Interviewer: The target is a molybdopterin-binding protein from Sphingobacteriales: MKKLFTLILFVYAANAFAQEKNQQTSKFAIVGDVEKESVITLDSLKQYKVSEIGDINVTDHTGTFKHKDDKLKGVLLKDVLSHTKFKTTSPKLLSRFYFVCTGVDGYKVVYSWNELYNTMVGDHVYIIMEKNGISIDKMPESIQMTSAADMKTGRRYLHNLDKIVVAQVQ

The starting nanobody, numbered sequentially along its chain, is: EVQLQESGGGLVQAGGSLRLSCAASGSPLSPYLAGWYRQAPGKQREVVAVITTRGKASYVDSVKGRFTISRDNAKNTVYLQMNSLKPEDTAVYYCNVHKGSSSAFEEWGKGTLVTVSS

In silico complex, binder last:
């Protein structure tokens, strides 16, 4: 009787944990080598400047065309990160920093600080705010990121953004 | 590499129902997130429904309560049950999958036509 109740409770708790990992996101965390960790919600994303992205041809990892996403709008990743203070003793050391953007299933894409803030690529790295007239709070697809200047756009077309880990090389 | 084939499209009167199937081959579908998209004549492709690897579904507002996305990993298939069809649901319907949280491993079917007559 007690062992059966304990087993049922353990199975129930395991199912509850699995249901929390639903693979769709409405917020993400900024963590790691930062002075204060933060959570970015859909509402907080709306406070950033929304830019017209236009249409993106989406390829797979080999560069083979798969589809076109239309009428995209987004906020720049570098603007979202601009309010985060990185753990550094000098601005000169910012060149050692990089950002690991992690999807809810653990898939990772990387941007360096220089790529975002010191090249033209950073002017085309977005968190998607609208796709074909559907705003982010209505999208079934959840929080997405794209690097529109990439040649193989699917490699850094991230779905279900969960967290951004700020790191630096030693 | 996963290959996708849609079926179940056709001509149906308004108020009717259709069930679309997306059969996957070449790889198990279980690690893939899946979705159904549609493209009406003269319009851009739009999302209809998405489903996670664990079966959580999300829908665009225009189909909520009428359409149901589901998956059967044992049959390597994703479904779209379409009820209470309207003429504005007329479109080519495409199945999409992507592995992991990235389009790096994305695949699309060739589409199946759904025509809803008044």
């Amino acid at each position: 009787m007690k062992k059966l109740f304990t087993l049922i409770l353990f199975v129930y708790a395991a199912n509850a944990f699995a249901q929390e990992k639903n693979q769709q996101t409405s917020k993400f965390a900024i963590v790691g080598d930062v002075e204060k960790e933060s959570v970015i919600t859909l509402d907080s994303l709306k406070q950033y400047k929304v830019s017209e992205i236009g249409d993106i041809n989406v390829t797979d990892h080999t560069g083979t065309f798969k589809h076109k996403d239309d009428k995209l709008k987004g906020v720049l990743l570098k603007d979202v990160l601009s309010h985060t203070k990185f753990k550094t003793t000098s601005p000169k050391l910012l060149s050692r920093f990089y950002f690991v953007c992690t999807g809810v299933d653990g898939y990772k894409v990387v941007y360096s600080w220089n790529e975002l803030y010191n090249t033209m690529v950073g002017d085309h790295v977005y968190i998607i705010m609208e796709k074909n007239g559907i705003s982010i709070d209505k999208m079934p697809e959840s929080i997405q990121m794209t690097s529109a200047a990439d040649m193989k756009t699917g490699r850094r077309y991230l779905h279900n953004l969960d967290k951004i880990v700020v790191a630096q090389v030693q | 590499e996963v290959q996708l084939q849609e079926s179940g499209g056709g001509l149906v009167q308004a108020g009717g129902s259709l069930r679309l199937s997306c059969a996957a081959s070449g790889s198990p579908l279980s690690p893939y997130l899946a979705g159904w998209y549609r493209q009406a004549p003269g319009k851009q492709r739009e999302v209809v429904a998405v489903i996670t690897t664990r079966g959580k579904a999300s829908y665009v507002d225009s189909v909520k309560g009428r359409f149901t996305i589901s998956r059967d990993n044992a049959k390597n298939t994703v479904y779209l049950q379409m009820n209470s069809l309207k003429p504005e649901d007329t479109a080519v319907y495409y199945c999409n999958v992507h592995k992991g949280s990235s389009s790096a491993f994305e695949e699309w079917g060739k589409g199946t036509l759904v025509t809803v007559s008044s």

Designer: All structures and outcomes here are model predictions, untested by experiment.

Interviewer: Is S101K+S102D, in CDR3, predicted to bind weaker than our reference, the starting design, or stronger?

Designer: Much weaker, most likely. Binder Ser101 hydrogen-bonds to target Asp105 and His159, and Ser102 to the backbone of target Gly154. The variant has no reliable pose. Larger, charged side chains may not fit here, though either edit could be responsible.

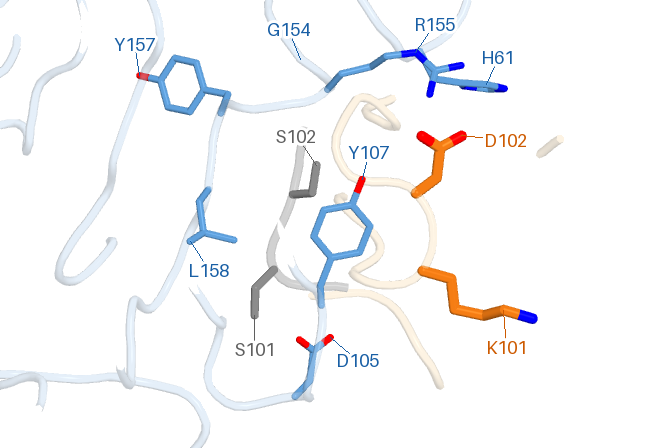
S101K+S102D overlaid on the reference pose near target Asp105, Tyr107 and Gly154, with old side chains gray, new ones orange and target residues blue. The close-ups each come from a single predicted structure, whose polar contacts are dashed; the discussion ignores those that don't recur across predictions.

Interviewer: Would T53S+A104D be expected to bind less well than the reference?

Designer: No, it is predicted to bind far better, and becomes the reference. In CDR3, Ala104 hydrogen-bonded through its backbone to target His61 and Gly154. Asp104 bonds to His61's side chain and backbone and lies against target Asp60. In CDR2, position 53 loses its bonds to target Gln23. The whole pose shifts, and neither edit can take sole credit.

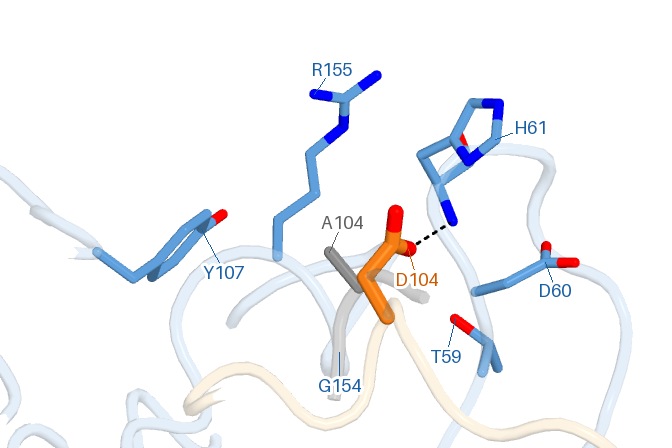
A104D beside target Asp60, His61 and Gly154.

Interviewer: What is the expected affinity change for Y32S+E106N?

Designer: A large decrease. Binder Tyr32, in CDR1, only grazes target Asn22, while Glu106, in CDR3, hydrogen-bonds to target His67. No dependable pose emerges, so the cause is unclear.

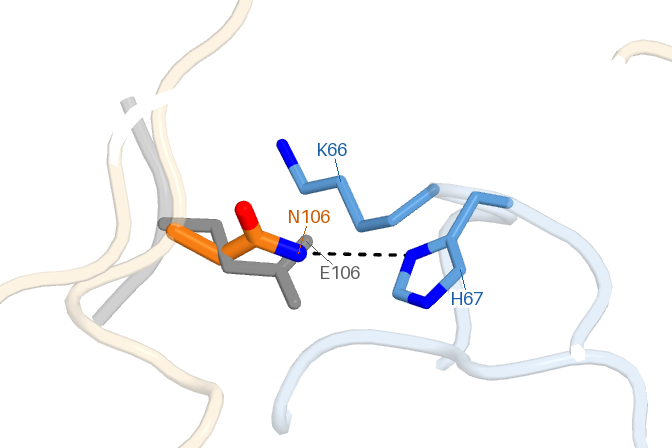
E106N near target Lys66 and His67.

Interviewer: Is Y59S+S103I predicted to bind weaker or stronger?

Designer: Weaker, most likely. Binder position 59 brushes target Ile134 either way. Ser103 pairs backbones with target Tyr157 and hydrogen-bonds to His159, whereas Ile103 instead rests against target Val58 and Gly154. Its branched bulk may displace CDR3, which loses other hydrogen bonds too.

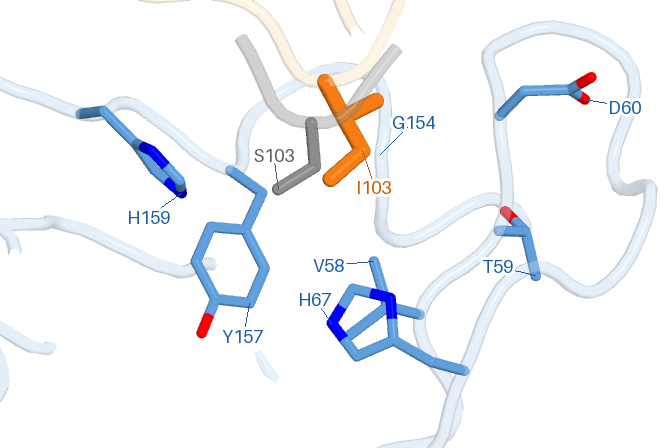
S103I among target Val58, Gly154, Tyr157 and His159.

Interviewer: Would S58N, in CDR2, be expected to bind less well?

Designer: Yes, far less well, by prediction. Asn58 keeps serine's contact with target Pro140 and adds a hydrogen bond to target Gln24. However, the framework contacts revert toward the starting arrangement, so that bond may come at the cost of a better pose.

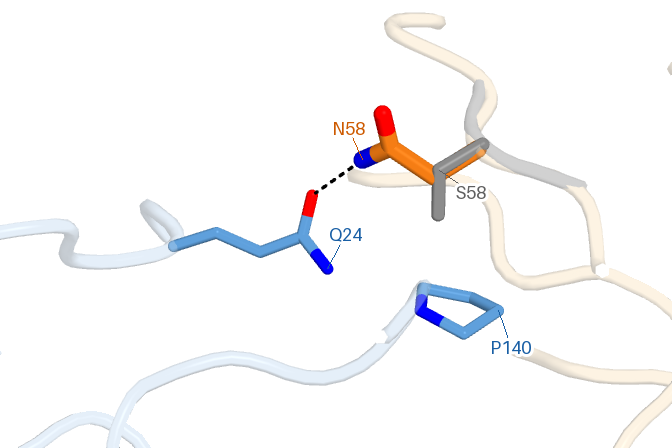
S58N near target Gln24 and Pro140, with the old binder overlaid on the new pose.

Interviewer: What change is expected for S101I+F105D?

Designer: A large drop in predicted affinity. The binder gives up Ser101's hydroxyl, beside target Asp105, and Phe105's ring, against target Tyr107. Without a credible pose, I cannot separate their effects.

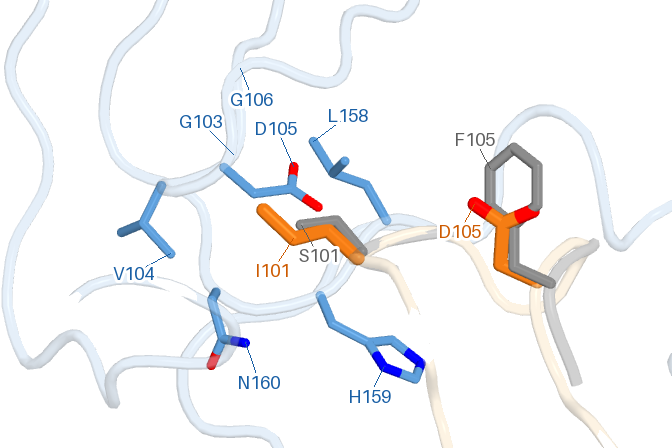
S101I+F105D near target Asp105, His159 and Asn160.

Interviewer: Would E106Q be expected to bind weaker or stronger?

Designer: Probably neither; roughly equal, so the reference stays. Glu106's hydrogen bond to target His67 gives way to glancing contact with His67 and Val58. Neither that bond nor the charge seems essential.

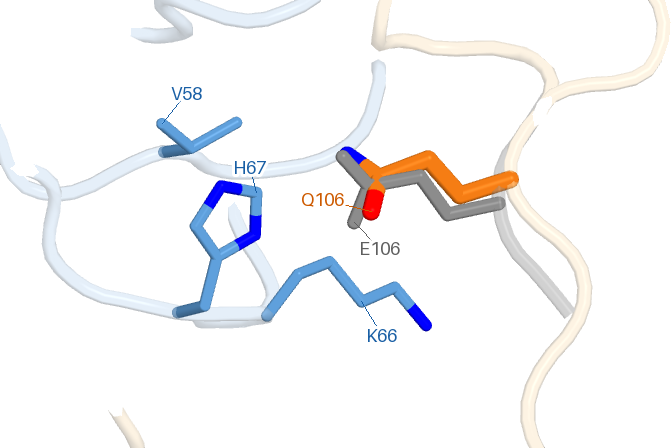
E106Q near target Val58, Lys66 and His67.

Interviewer: Is S101T predicted to bind less well?

Designer: Yes, less well in the model. Threonine keeps serine's hydrogen bonds to target Asp105 and His159 and presses against both residues. No lost bond explains the decline; perhaps branching next to the backbone fits poorly.

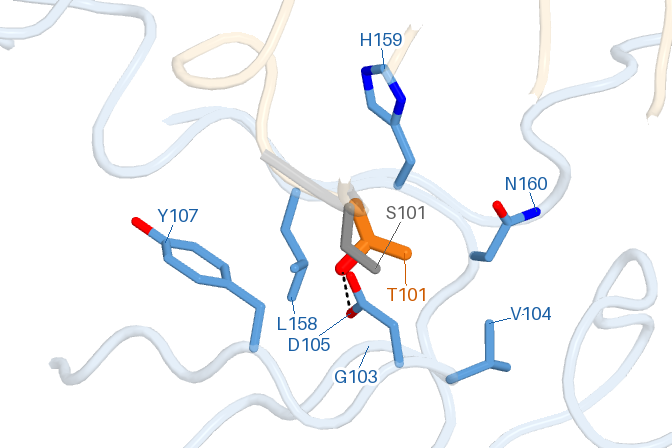
S101T beside target Asp105 and His159.

Interviewer: What is the expected affinity change for Y32R+S101A?

Designer: A large decrease. Arg32 loses tyrosine's faint contact with target Asn22. Ala101 keeps the backbone bonds to target Asp105 and His159 but has no hydroxyl to offer Asp105. Lost polarity may matter, though the arginine could also contribute.

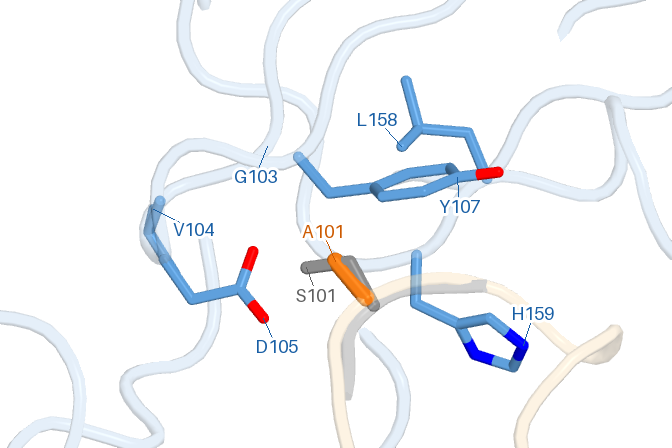
S101A near target Asp105 and His159.

Interviewer: Is S58I+D104N predicted to bind weaker or stronger?

Designer: Weaker, most likely. Ile58 adds contact with target Ile134 to that with Pro140. Asn104 retains the bonds to target His61 and gains a backbone bond to Gly154, but leaves Asp60. Aspartate's charge may suit the histidine better, or isoleucine may be too bulky.

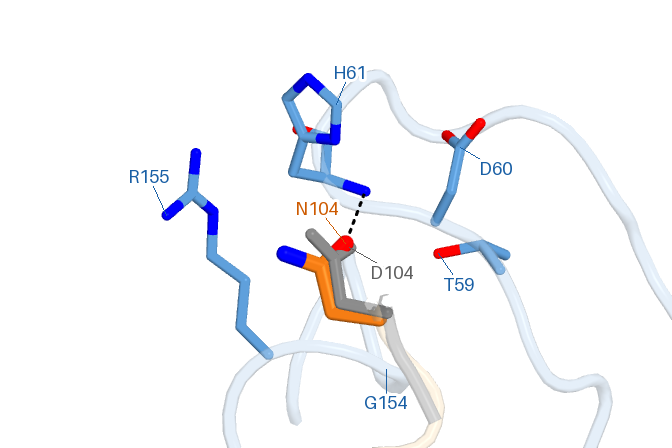
D104N near target Asp60, His61 and Gly154.

Interviewer: Would P31N+Y32R, both in CDR1, be expected to bind less well?

Designer: Yes, the prediction is less well. Pro31 only skims target Lys21 and Asn22, while Asn31 hydrogen-bonds to target Ala18 and Asn22. Arg32, like tyrosine, hardly reaches Asn22. The contacts don't explain the loss, though removing proline could loosen the loop.

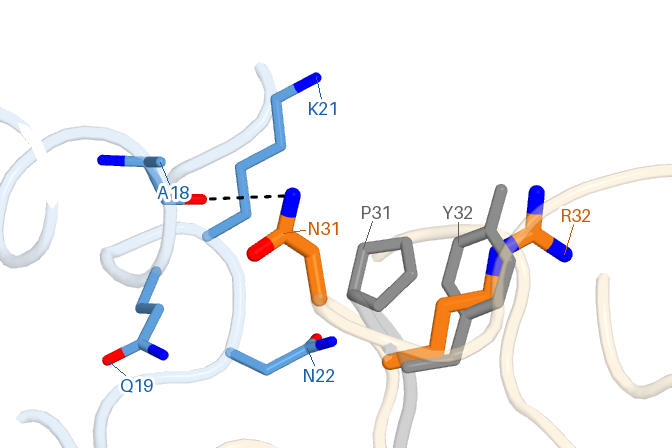
P31N+Y32R beside target Ala18, Lys21 and Asn22.

Interviewer: What is the expected affinity change for D104G?

Designer: A large decrease. Glycine loses Asp104's hydrogen bonds to target His61 and makes no lasting contact. This single edit suggests that aspartate anchors the loop, although glycine's flexibility may add to the damage.

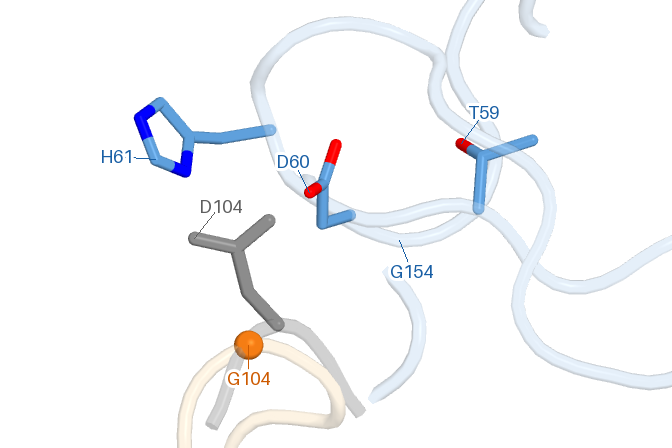
D104G near target Asp60 and His61.

Interviewer: Would S53N be expected to bind weaker or stronger?

Designer: Weaker, most likely. Neither side chain at this CDR2 position holds a stable contact with the target, so the contacts offer no explanation.

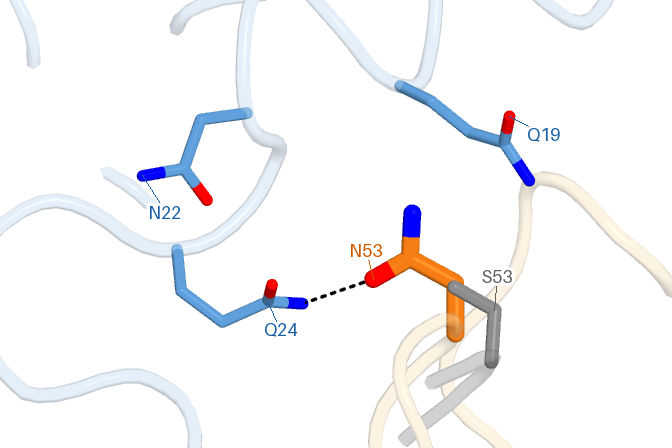
S53N with target Gln19, Asn22 and Gln24.

Interviewer: Would S101N+E106Q be expected to bind less well?

Designer: No, it is predicted to bind about as well, and is not kept. Gln106 this time preserves the bond to target His67. Asn101 loses serine's side-chain bond to target Asp105, but keeps the backbone bonds and nestles against target Gly103, Asp105, His159 and Asn160. That fit may compensate for the missing hydroxyl.

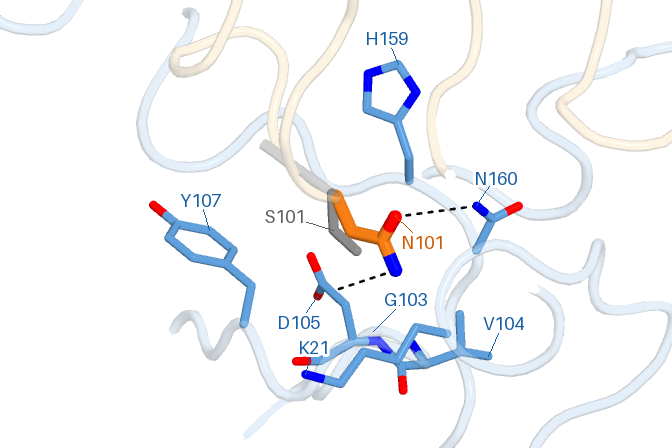
S101N among target Gly103, Asp105, His159 and Asn160.

Interviewer: What is the expected affinity change for F105D alone?

Designer: None to speak of, so phenylalanine stays. The new aspartate abandons target Tyr107 and sits near the like-charged target Asp105. Several CDR3 hydrogen bonds go, but binder Asp104 gains a salt bridge to target Lys66, perhaps offsetting them. This points to S101I as the likelier problem in their joint trial.

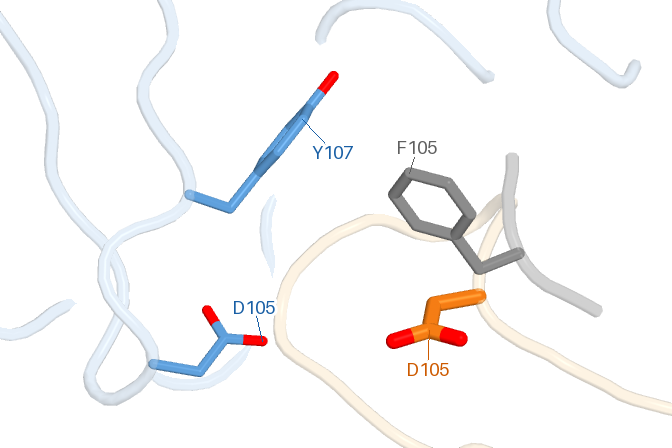
F105D near target Asp105 and Tyr107.

Interviewer: Is T52S, in CDR2, predicted to bind weaker or stronger?

Designer: Stronger, most likely, and it becomes the reference. Ser52 keeps threonine's contact with target Pro140 and also reaches Gln24. Binder Lys56 gains a hydrogen bond to target Asp137's backbone, and Ser58 meets target Ile134, although Ser103 loses its bond to target His159. Removing a methyl group may let CDR2 settle closer.

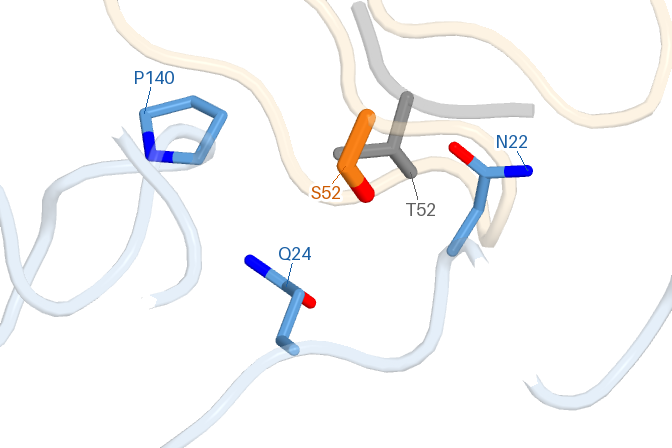
T52S beside target Gln24 and Pro140.

Interviewer: Is S103A predicted to bind less well?

Designer: No, about as well in the model, and the reference stands. Ala103 loses serine's backbone pairing with target Tyr157 and only brushes target Val58, Thr59 and Gly154. Binder Ser101 gains contact with target Leu158 and His159, which may balance that.

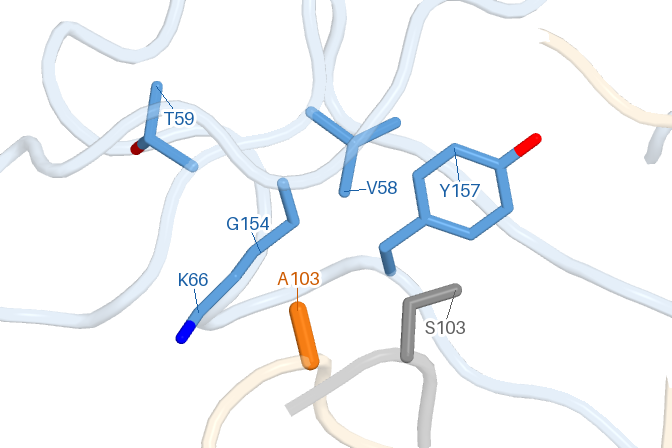
S103A near target Val58, Gly154 and Tyr157.

Interviewer: What is the expected affinity change for S103A+E106D?

Designer: An increase, and both edits are kept. Here Ala103 preserves the backbone pairing with target Tyr157. The shorter acid at binder position 106 switches its hydrogen bond from target His67 to His159. Since S103A alone is neutral, E106D probably drives the gain, though it may need the alanine.

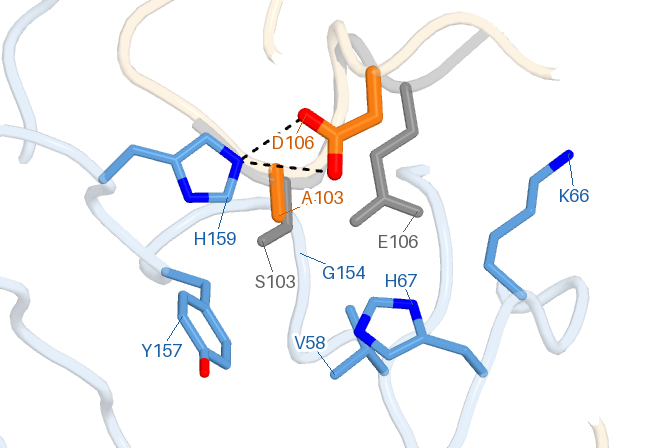
S103A+E106D among target His67, Tyr157 and His159.

Interviewer: Which design is best overall?

Designer: That one, carrying T52S+T53S+S103A+A104D+E106D. It has a confidently modelled interface and is predicted to bind far better than the start: EVQLQESGGGLVQAGGSLRLSCAASGSPLSPYLAGWYRQAPGKQREVVAVISSRGKASYVDSVKGRFTISRDNAKNTVYLQMNSLKPEDTAVYYCNVHKGSSADFDEWGKGTLVTVSS

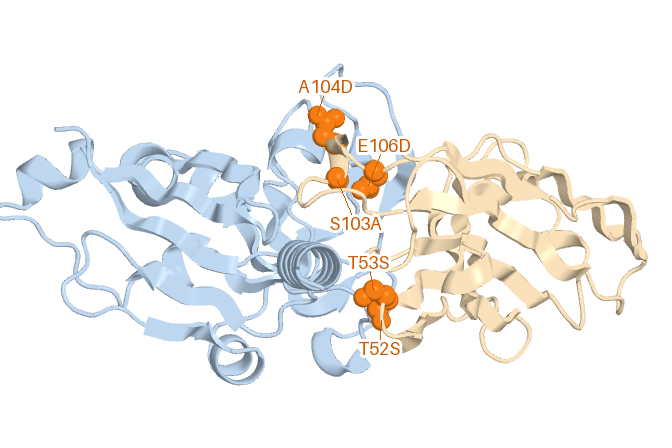
The final complex, with the target pale blue, the binder pale orange and side chains that differ from the start as orange spheres.

Interviewer: What does this target want from a binder?

Designer: The predictions favor a CDR3 with short side chains and backbone bonds to target Asp105, Tyr157 and His159. They favor serine at binder position 101, with asparagine tolerated, serine or alanine at 103, and aspartates at 104 and 106, facing target His61 and His159 respectively. Binder Ser102 and Phe105 lie against target Tyr107, though the ring appears replaceable.

In CDR2, they favor serines at 52 and 58 against target Pro140, with binder Lys56 bonding to the nearby target backbone. The framework adds support, with Tyr37, Arg45 and Trp108 around target His67.

They disfavor glycine at binder position 104, asparagine at 53 or 58 and, more tentatively, branched side chains at 101 or 103. Every variant replacing binder Tyr32 also fares worse, though always alongside another edit. An extra hydrogen bond alone is a poor guide, especially when the rest of the interface moves with it.